A nanobody against a DUF2835 domain-containing protein

A strand aspartate, hydrogen-bonded through its backbone by separate loops of a nanobody, is the landmark of this site on a DUF2835 domain-containing protein from a Gammaproteobacteria bacterium. All structures and outcomes here are computed, and none has been confirmed by experiment.

Target sequence, possibly a single domain of the protein: MANKTYIFALDIDAEAYRRLYAGQVKDVLARATNGQNVRFPASALRCFVSHDGVQGVFEIEVSDDNRLLELRRKNHL

Starting nanobody: QVQLQESGGGLVQAGGSLRLSCAASGRTLSNYAIGWFRQAPGKEREFVAAIIWSDGDTYDADSVKGRFAISRDNAKNTVYLQMNSLKPEDTAVYYCAAINKYLDPTSPGGYAYWGQGTQVTVSS

Here is the predicted structure of the unmutated complex.
């Protein structure tokens, strides 16, 4: 079975990200360009965090059974 | 900052219906989801339903699925919770709340803005 990829935008402000980082919310929910909702653990965003939270266009790669394989920034915004 | 005000609570007989309203002000809602939670005395706050403002996607708790419907009115900046086939077990204070739309809307810990609550009492 082939891996799947999804592309989505995120605009998580600093306040919302603090709640994710503190463990009060564990998952991020995004709408991909193909219209599907994508859910993944907040820990995957750790290396993309700035003072203003997390913003940009991202690509997520998952296995055929929907396990997270990789999250990449496509465009820096 | 988002200000939220619930209305529409009250006393209703079992099998009846009630519509709650949540009026939002302070910011545009395009980056938010609006959720309803309820808390009965002595119990934990429980997720009821949520709507992603920008696209209208909804989420329902299993306990209310098929009985409650969440909706929005863009012009009035208002979210509604239509509650049908009410049971005594639905008795609680109902809160509306706002969360960044990229956080899981079923998790109360992600909600930054909360209303004051409105009491719903369902009698037999």
């Amino acid at each position: 079975m082939a891996n799947k990829t999804y592309i989505f935008a995120l605009d998580i402000d600093a306040e919302a990200y603090r709640r994710l980082y503190a463990g009060q919310v564990k998952d991020v929910l995004a709408r991909a360009t193909n219209g599907q909702n994508v859910r993944f653990p907040a820990s995957a965003l750790r290396c993309f965090v700035s003072h203003d939270g997390v913003q940009g266009v991202f690509e997520i790669e998952v296995s055929d059974d929907n396990r997270l394989l990789e999250l990449r920034r496509k465009n820096h915004l | 900052q988002v200000q939220l005000q619930e209305s529409g609570g009250g006393l209703v007989q079992a099998g009846g219906s009630l519509r709650l309203s949540c009026a939002a002000s302070g910011r545009t809602l395009s980056n938010y989801a609006i959720g309803w939670f309820r808390q009965a005395p002595g119990k934990e706050r429980e997720f009821v339903a949520a709507i992603i403002w920008s696209d209208g996607d909804t989420y329902d708790a299993d306990s209310v699925k098929g009985r409650f419907a969440i909706s929005r009115d863009n012009a009035k900046n208002t979210v509604y919770l239509q509650m049908n086939s009410l049971k005594p077990e639905d008795t609680a204070v109902y809160y509306c709340a706002a969360i960044n739309k990229y956080l899981d809307p079923t998790s109360p810990g992600g909600y930054a803005y909360w209303g004051q609550g409105t009491q719903v009492t369902v009698s037999s």

Numbering runs sequentially along each chain, without an antibody scheme. That aspartate is the target's D11, in a strand spanning A9 to I12. The site also includes a helix bearing E15, A16, R19 and L20, loop residues D13, Q24 and V25, and further strands carrying D27 to R31, N37 and R39. The binder meets it mainly through CDR3, with additional contacts from CDR1 and CDR2.

Substitutions are always in the binder. Each variant is made from and compared with the template, the best design so far, and its substitutions carry forward only if it ranks higher.

Is the L103W variant predicted to bind better than the template, worse, or the same?

Result: Worse. The binder's L103, in CDR3, rests against the target's A16, L20 and V25, a nonpolar patch between helix and loop. Tryptophan is also hydrophobic, but its large, rigid ring may fit this space poorly. The variant cannot be placed reliably on the target, so that explanation is an inference.

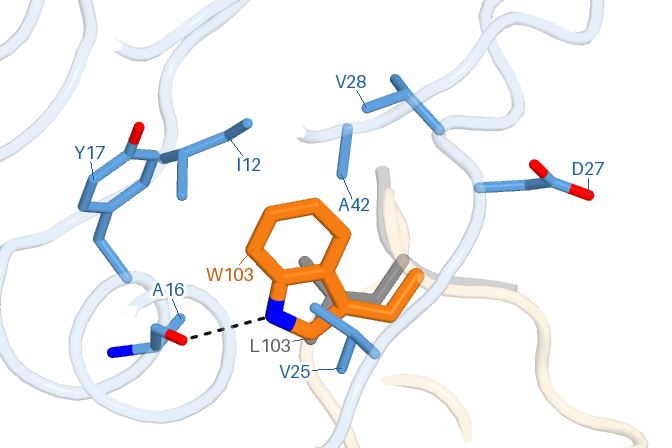
L103W near the target's A16, V25 and V28, with the old side chain gray, the new one orange and target residues blue. These views use one predicted model apiece and draw its polar contacts as dashes; the discussion ignores those that don't recur across predictions.

What is the expected affinity change for the Y102V variant?

Result: A large decrease. In CDR3, Y102 lies along the target's A9 to I12 and pairs backbone to backbone with L29. No dependable pose emerges with valine, which probably gives up the ring's packing while offering no polar group in exchange.

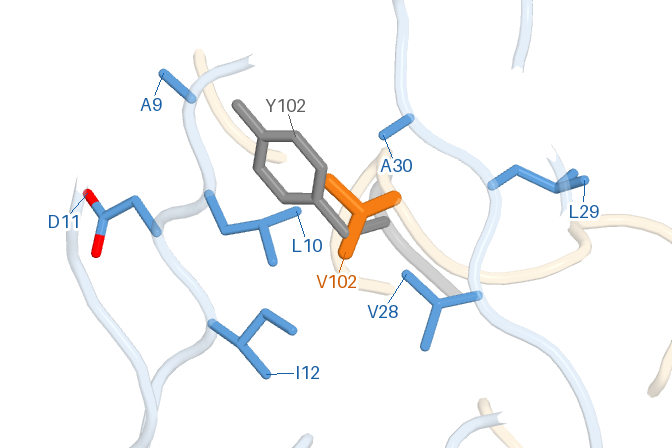
Y102V beside the target's A9 to I12 and L29.

How does the N31Q substitution alter the modelled interaction?

Result: It diminishes it. N31, in CDR1, hydrogen-bonds to the backbone of the target's D11. Glutamine carries the same amide one carbon farther out and may overshoot that fixed partner, though the variant's position is too uncertain to tell.

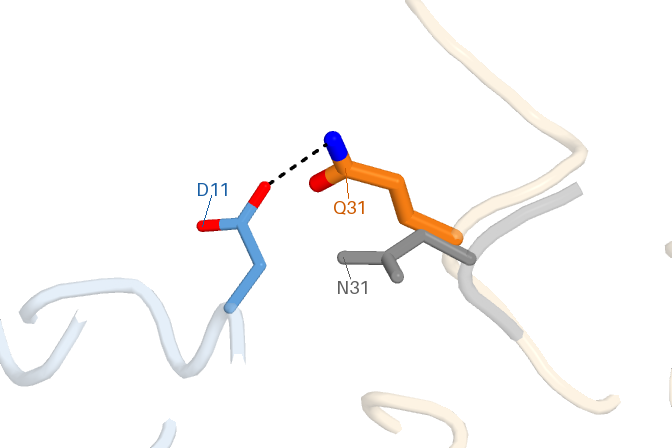
N31Q next to the target's D11.

Do N100F and L103Y together weaken the predicted interaction?

Result: Yes, they weaken it. N100, in CDR3, also hydrogen-bonds to the target's D11 backbone, and it leans on A16. Phenylalanine has no side-chain group for that bond, while tyrosine brings a ring and a hydroxyl to leucine's nonpolar patch. Either could explain the loss, and the binding mode is unresolved.

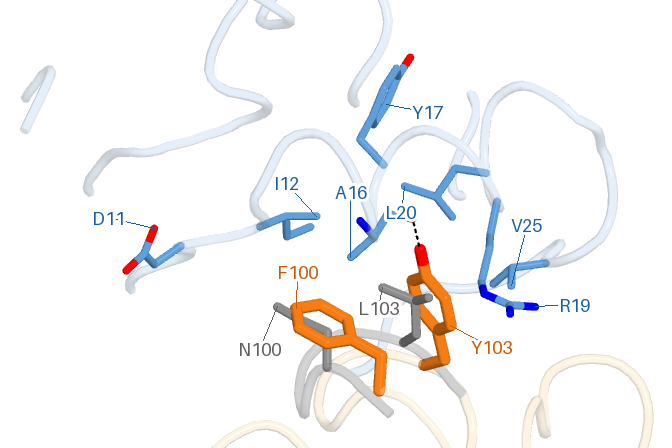
N100F and L103Y among the target's D11, A16, L20 and V25.

Does the Y102L, D104T variant represent an improvement in predicted binding?

Result: No, a large regression. The binder's D104, in CDR3, forms a salt bridge with the target's R39 and a backbone pairing with D27, whose negative charge sits close to its own. Threonine removes both the attraction and the repulsion, and leucine replaces the ring at 102 with a purely nonpolar chain. With no trustworthy pose, their effects cannot be separated.

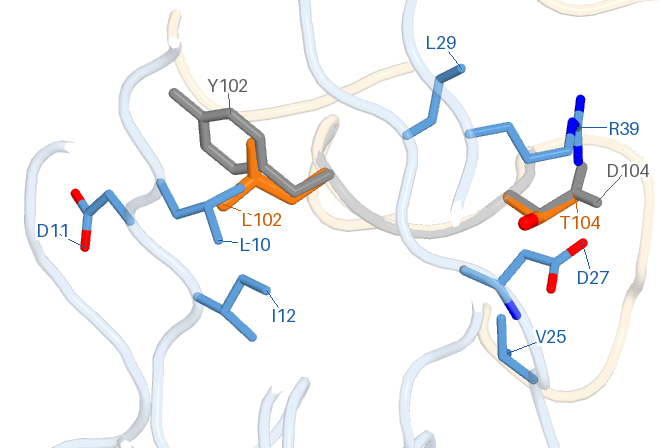
Y102L and D104T, laid onto the earlier design's pose, near the target's I12, D27, L29 and R39.

Is the Y102F, S107N variant expected to be better than the template, worse, or the same?

Result: Worse. Phenylalanine keeps the ring that lies on the target's A9 to I12 but lacks the hydroxyl. Asparagine enlarges S107, a CDR3 residue resting on the target's V25. Lost polarity or added crowding could be responsible, but the old contacts do not decide it and the new ones are uncertain.

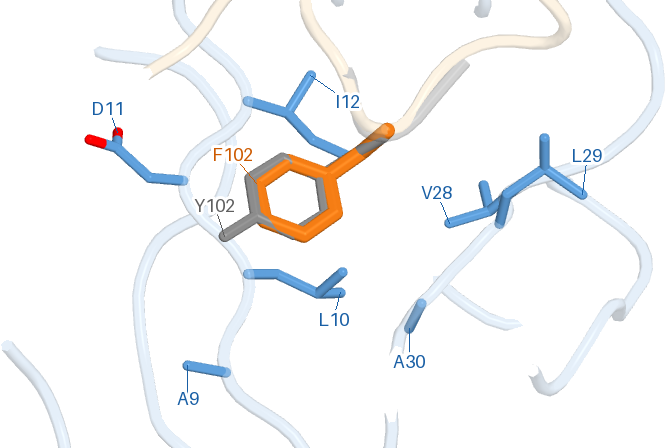
Y102F beside the target's L10, D11, I12 and L29.

What affinity change is expected from A112D?

Result: A decrease. A112, late in CDR3, only grazes the target's E15 and R19. An aspartate might pair with the arginine, but it also brings negative charge toward the glutamate. That repulsion is a plausible cause, although no convincing complex is available to show it.

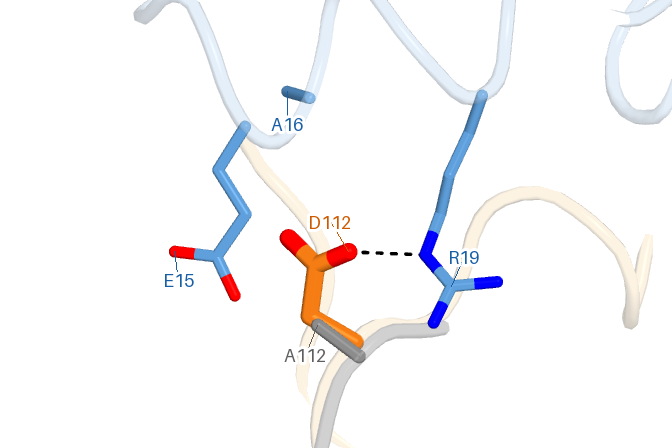
A112D facing the target's E15, A16 and R19.

How do D57V and G109E alter the computed interaction?

Result: They leave it essentially unaltered, and the template stays. In CDR2, valine gives up the salt bridge from D57 to the target's R31 and makes only glancing contact. In CDR3, E109 keeps glycine's hydrogen bond to the target's R19, which uses the binder's backbone. The D57 bridge looks dispensable, unless the substitutions offset each other.

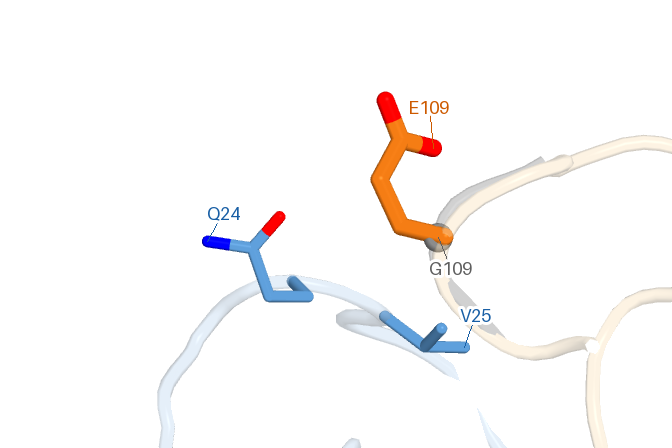
G109E near the target's Q24 and V25.

Does the combination of D55S and N100Y weaken the modelled interaction?

Result: Yes, greatly. Serine cannot maintain the salt bridge between D55, in CDR2, and the target's R31. Tyrosine puts a bulky ring where N100 fits against A16 and bonds to the D11 backbone. Both changes could hurt, and the variant finds no clear placement.

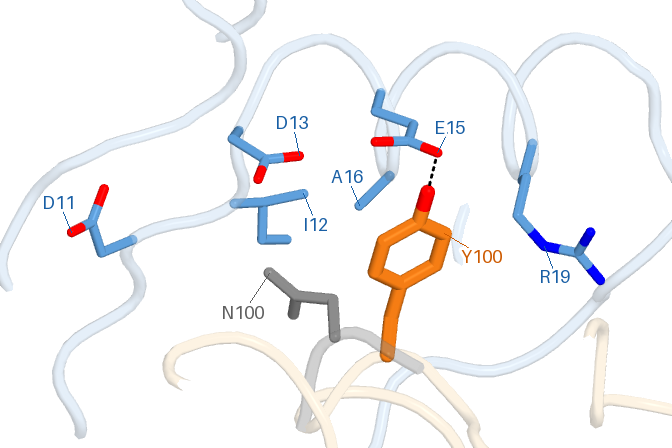
N100Y among the target's D11, D13, A16 and R19.

Does the Y102N, L103S variant improve predicted binding?

Result: No, it is a large regression. Asparagine replaces the ring along the target's strand with a small amide, and serine withdraws leucine's hydrophobic contact with A16, L20 and V25. The resulting pose is unreliable, and this pair alone cannot show what either substitution does.

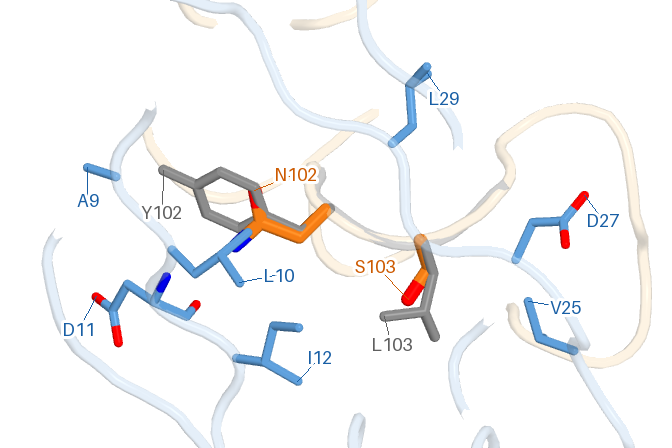
Y102N and L103S, laid onto the earlier design's pose, near the target's D11, I12, V25 and L29.

Is the D104G, A112S variant predicted to be better than the template, worse, or the same?

Result: Far better, and it becomes the template. G104 only brushes the target's L29: the R39 salt bridge and D27 backbone pairing are gone, but so is the like charge beside D27. S112 hydrogen-bonds to the target's E15 and R19 and packs against E15, where alanine hardly reached. The binder's N31 also gains packing and further hydrogen bonding with D11.

Relief of repulsion, glycine's flexibility and a neutral hydroxyl that suits both charges on the helix may all contribute. Neither substitution can claim the gain alone.

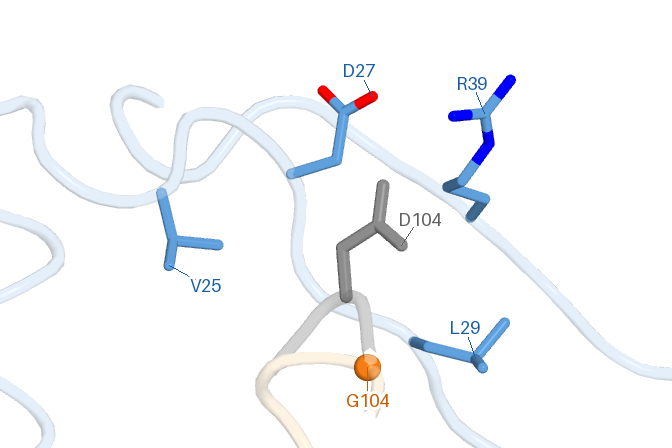
D104G near the target's D27, L29 and R39.

What is the expected affinity change when L103V is made in this template?

Result: A large decrease. Valine stays hydrophobic but is a carbon shorter, so it probably cannot span the target's A16, L20 and V25 as leucine does. The modelling leaves its contacts undetermined.

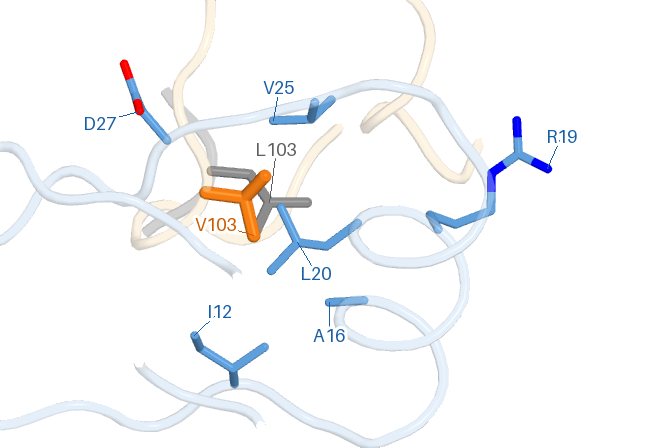
L103V facing the target's A16, L20 and V25.

How do N100V and G110L alter the predicted interaction?

Result: They diminish it sharply. Valine lacks the amide with which N100 binds the target's D11 backbone. G110, in CDR3, skims the target's R19 and V25, and leucine may crowd them or restrict the loop's shape. No credible pose distinguishes these possibilities.

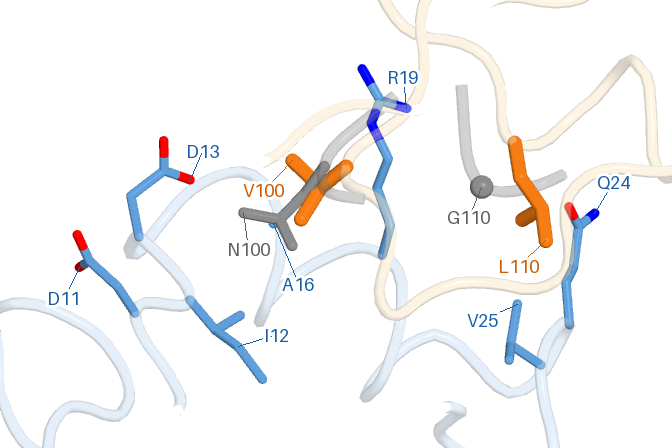
N100V and G110L near the target's D11, A16, R19 and V25.

Do Y32H and Y102F weaken the computed interaction?

Result: Yes, by a large margin. Y32, in CDR1, has only marginal contact with the target's D13. Y102 packs along A9 to I12 and, in this template, against A30. Both replacements keep an aromatic ring, and the old contacts do not explain so steep a fall. The variant's placement is doubtful.

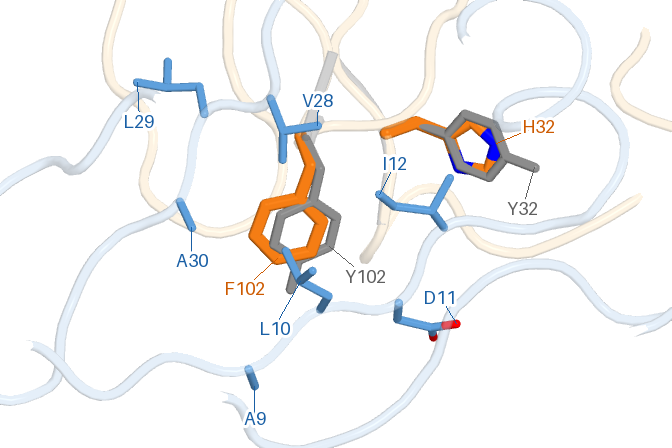
Y32H and Y102F, laid onto the earlier design's pose, with the target's A9 to I12, L29 and A30.

Does the L103G, S112A variant represent a gain in expected binding?

Result: No, a large regression. Glycine removes the side chain covering the target's A16, L20 and V25, and alanine removes the hydroxyl that bonds to E15 and R19. No well-defined complex remains. Because position 103 changes too, this does not reveal what serine alone is worth.

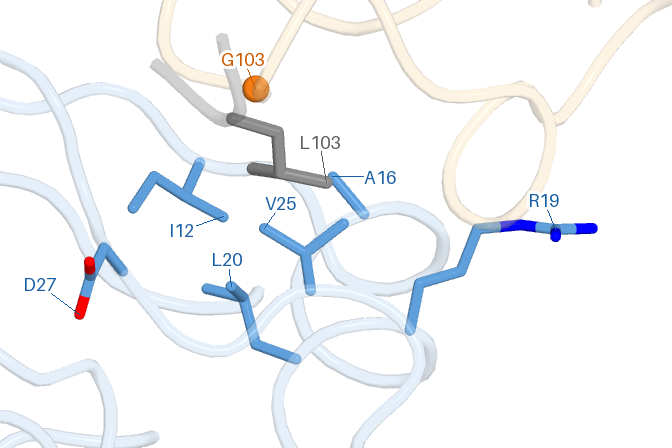
L103G, laid onto the earlier design's pose, near the target's A16, L20 and V25.

Is the G110L, Y113R variant predicted to be better than the template, worse, or the same?

Result: Far worse. Leucine again adds bulk near the target's R19 and V25. Y113, at the end of CDR3, scarcely meets E15; arginine could attract that glutamate, but no reliable pose supports such a pairing. Both variants containing G110L fare badly, which casts suspicion on it without isolating it.

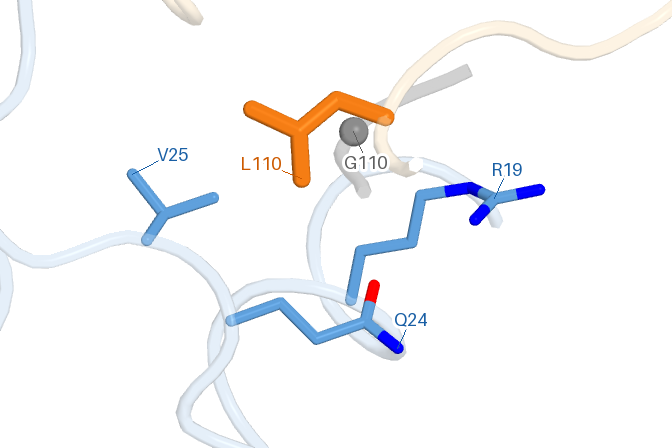
G110L beside the target's R19, Q24 and V25.

What affinity change is expected for the L103I variant?

Result: A large decrease. Isoleucine matches leucine in size and hydrophobicity but branches closer to the backbone. Although the variant's contacts cannot be established, the result suggests that the target's A16, L20 and V25 patch selects for leucine's particular shape.

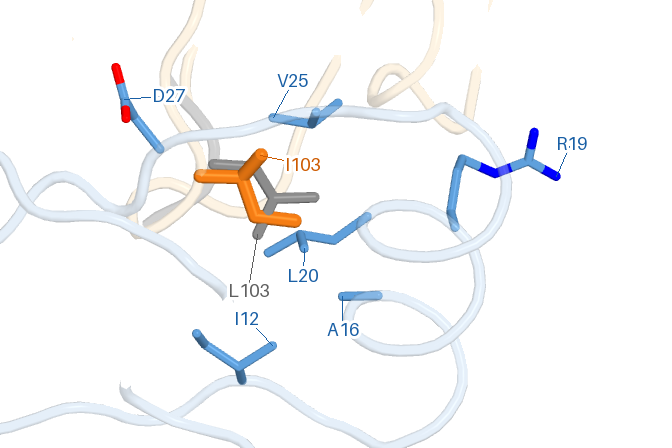
L103I facing the target's I12, A16, L20 and V25.

How does Y102N on its own alter the modelled interaction?

Result: It enhances it, and the variant becomes the template. N102 gives up tyrosine's packing on the target's A9, D11 and A30, but keeps it on L10 and I12 and retains the backbone pairing with L29. Its amide now hydrogen-bonds to the backbones of D11 and L29. It appears to bridge the strands in a way that valine, leucine and phenylalanine side chains cannot.

Elsewhere, the binder's D55 gains a salt bridge with the target's R31, D57 a hydrogen bond to N37, and L103 packing on I12. N31 loses its added hydrogen bond to D11, and S112 its packing on E15. The earlier loss with Y102N and L103S may therefore stem from the serine, although the template also differed.

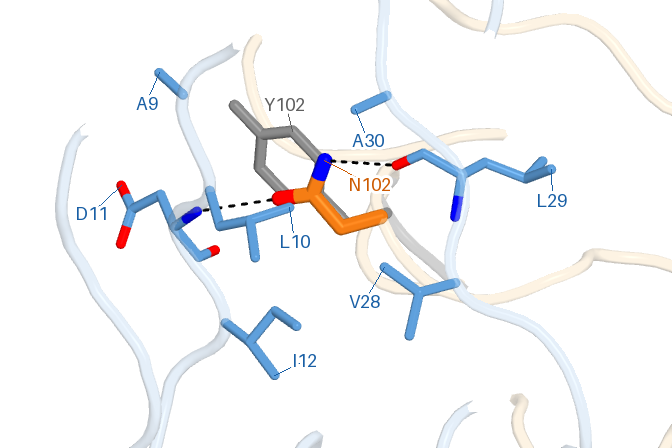
Y102N among the target's L10, D11, I12 and L29.

The best design overall carries Y102N, D104G and A112S. It is predicted to bind far better than the starting nanobody, with a confidently modelled interface.

Final nanobody: QVQLQESGGGLVQAGGSLRLSCAASGRTLSNYAIGWFRQAPGKEREFVAAIIWSDGDTYDADSVKGRFAISRDNAKNTVYLQMNSLKPEDTAVYYCAAINKNLGPTSPGGYSYWGQGTQVTVSS

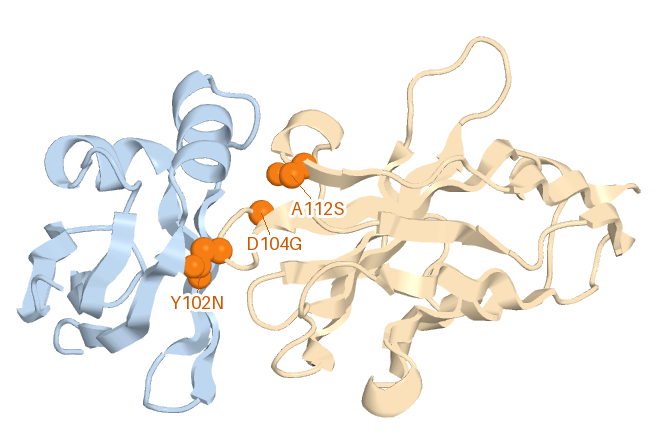
The whole final complex, with the target pale blue, the binder pale orange and side chains that differ from the start as orange spheres.

The predictions favor a binder that meets this target's exposed backbone with short amides. Asparagines at binder positions 31, 100 and 102 all reach the target's D11 backbone, and N102 also binds that of L29. Glutamine at 31 is disfavored, as is every variant with a nonpolar residue at 102 or a replacement at 100, though most of these include a second substitution.

At 103 the predictions favor leucine, seated against the target's I12, A16, L20 and V25. Larger, smaller and differently branched side chains are all best avoided.

Glycine at 104 and serine at 112 are favored as a pair. In the final model, G104 pairs with the target's D27 backbone and S112 hydrogen-bonds to E15, suggesting that small, neutral residues suit these acidic neighbors better than aspartate. Bulk at 110 is also suspect, beside binder residues 109 and 111, whose backbones bond to the target's R19. Acidic side chains seem better placed at 55 and 57, facing the target's R31, although the evidence for needing D57 is weak.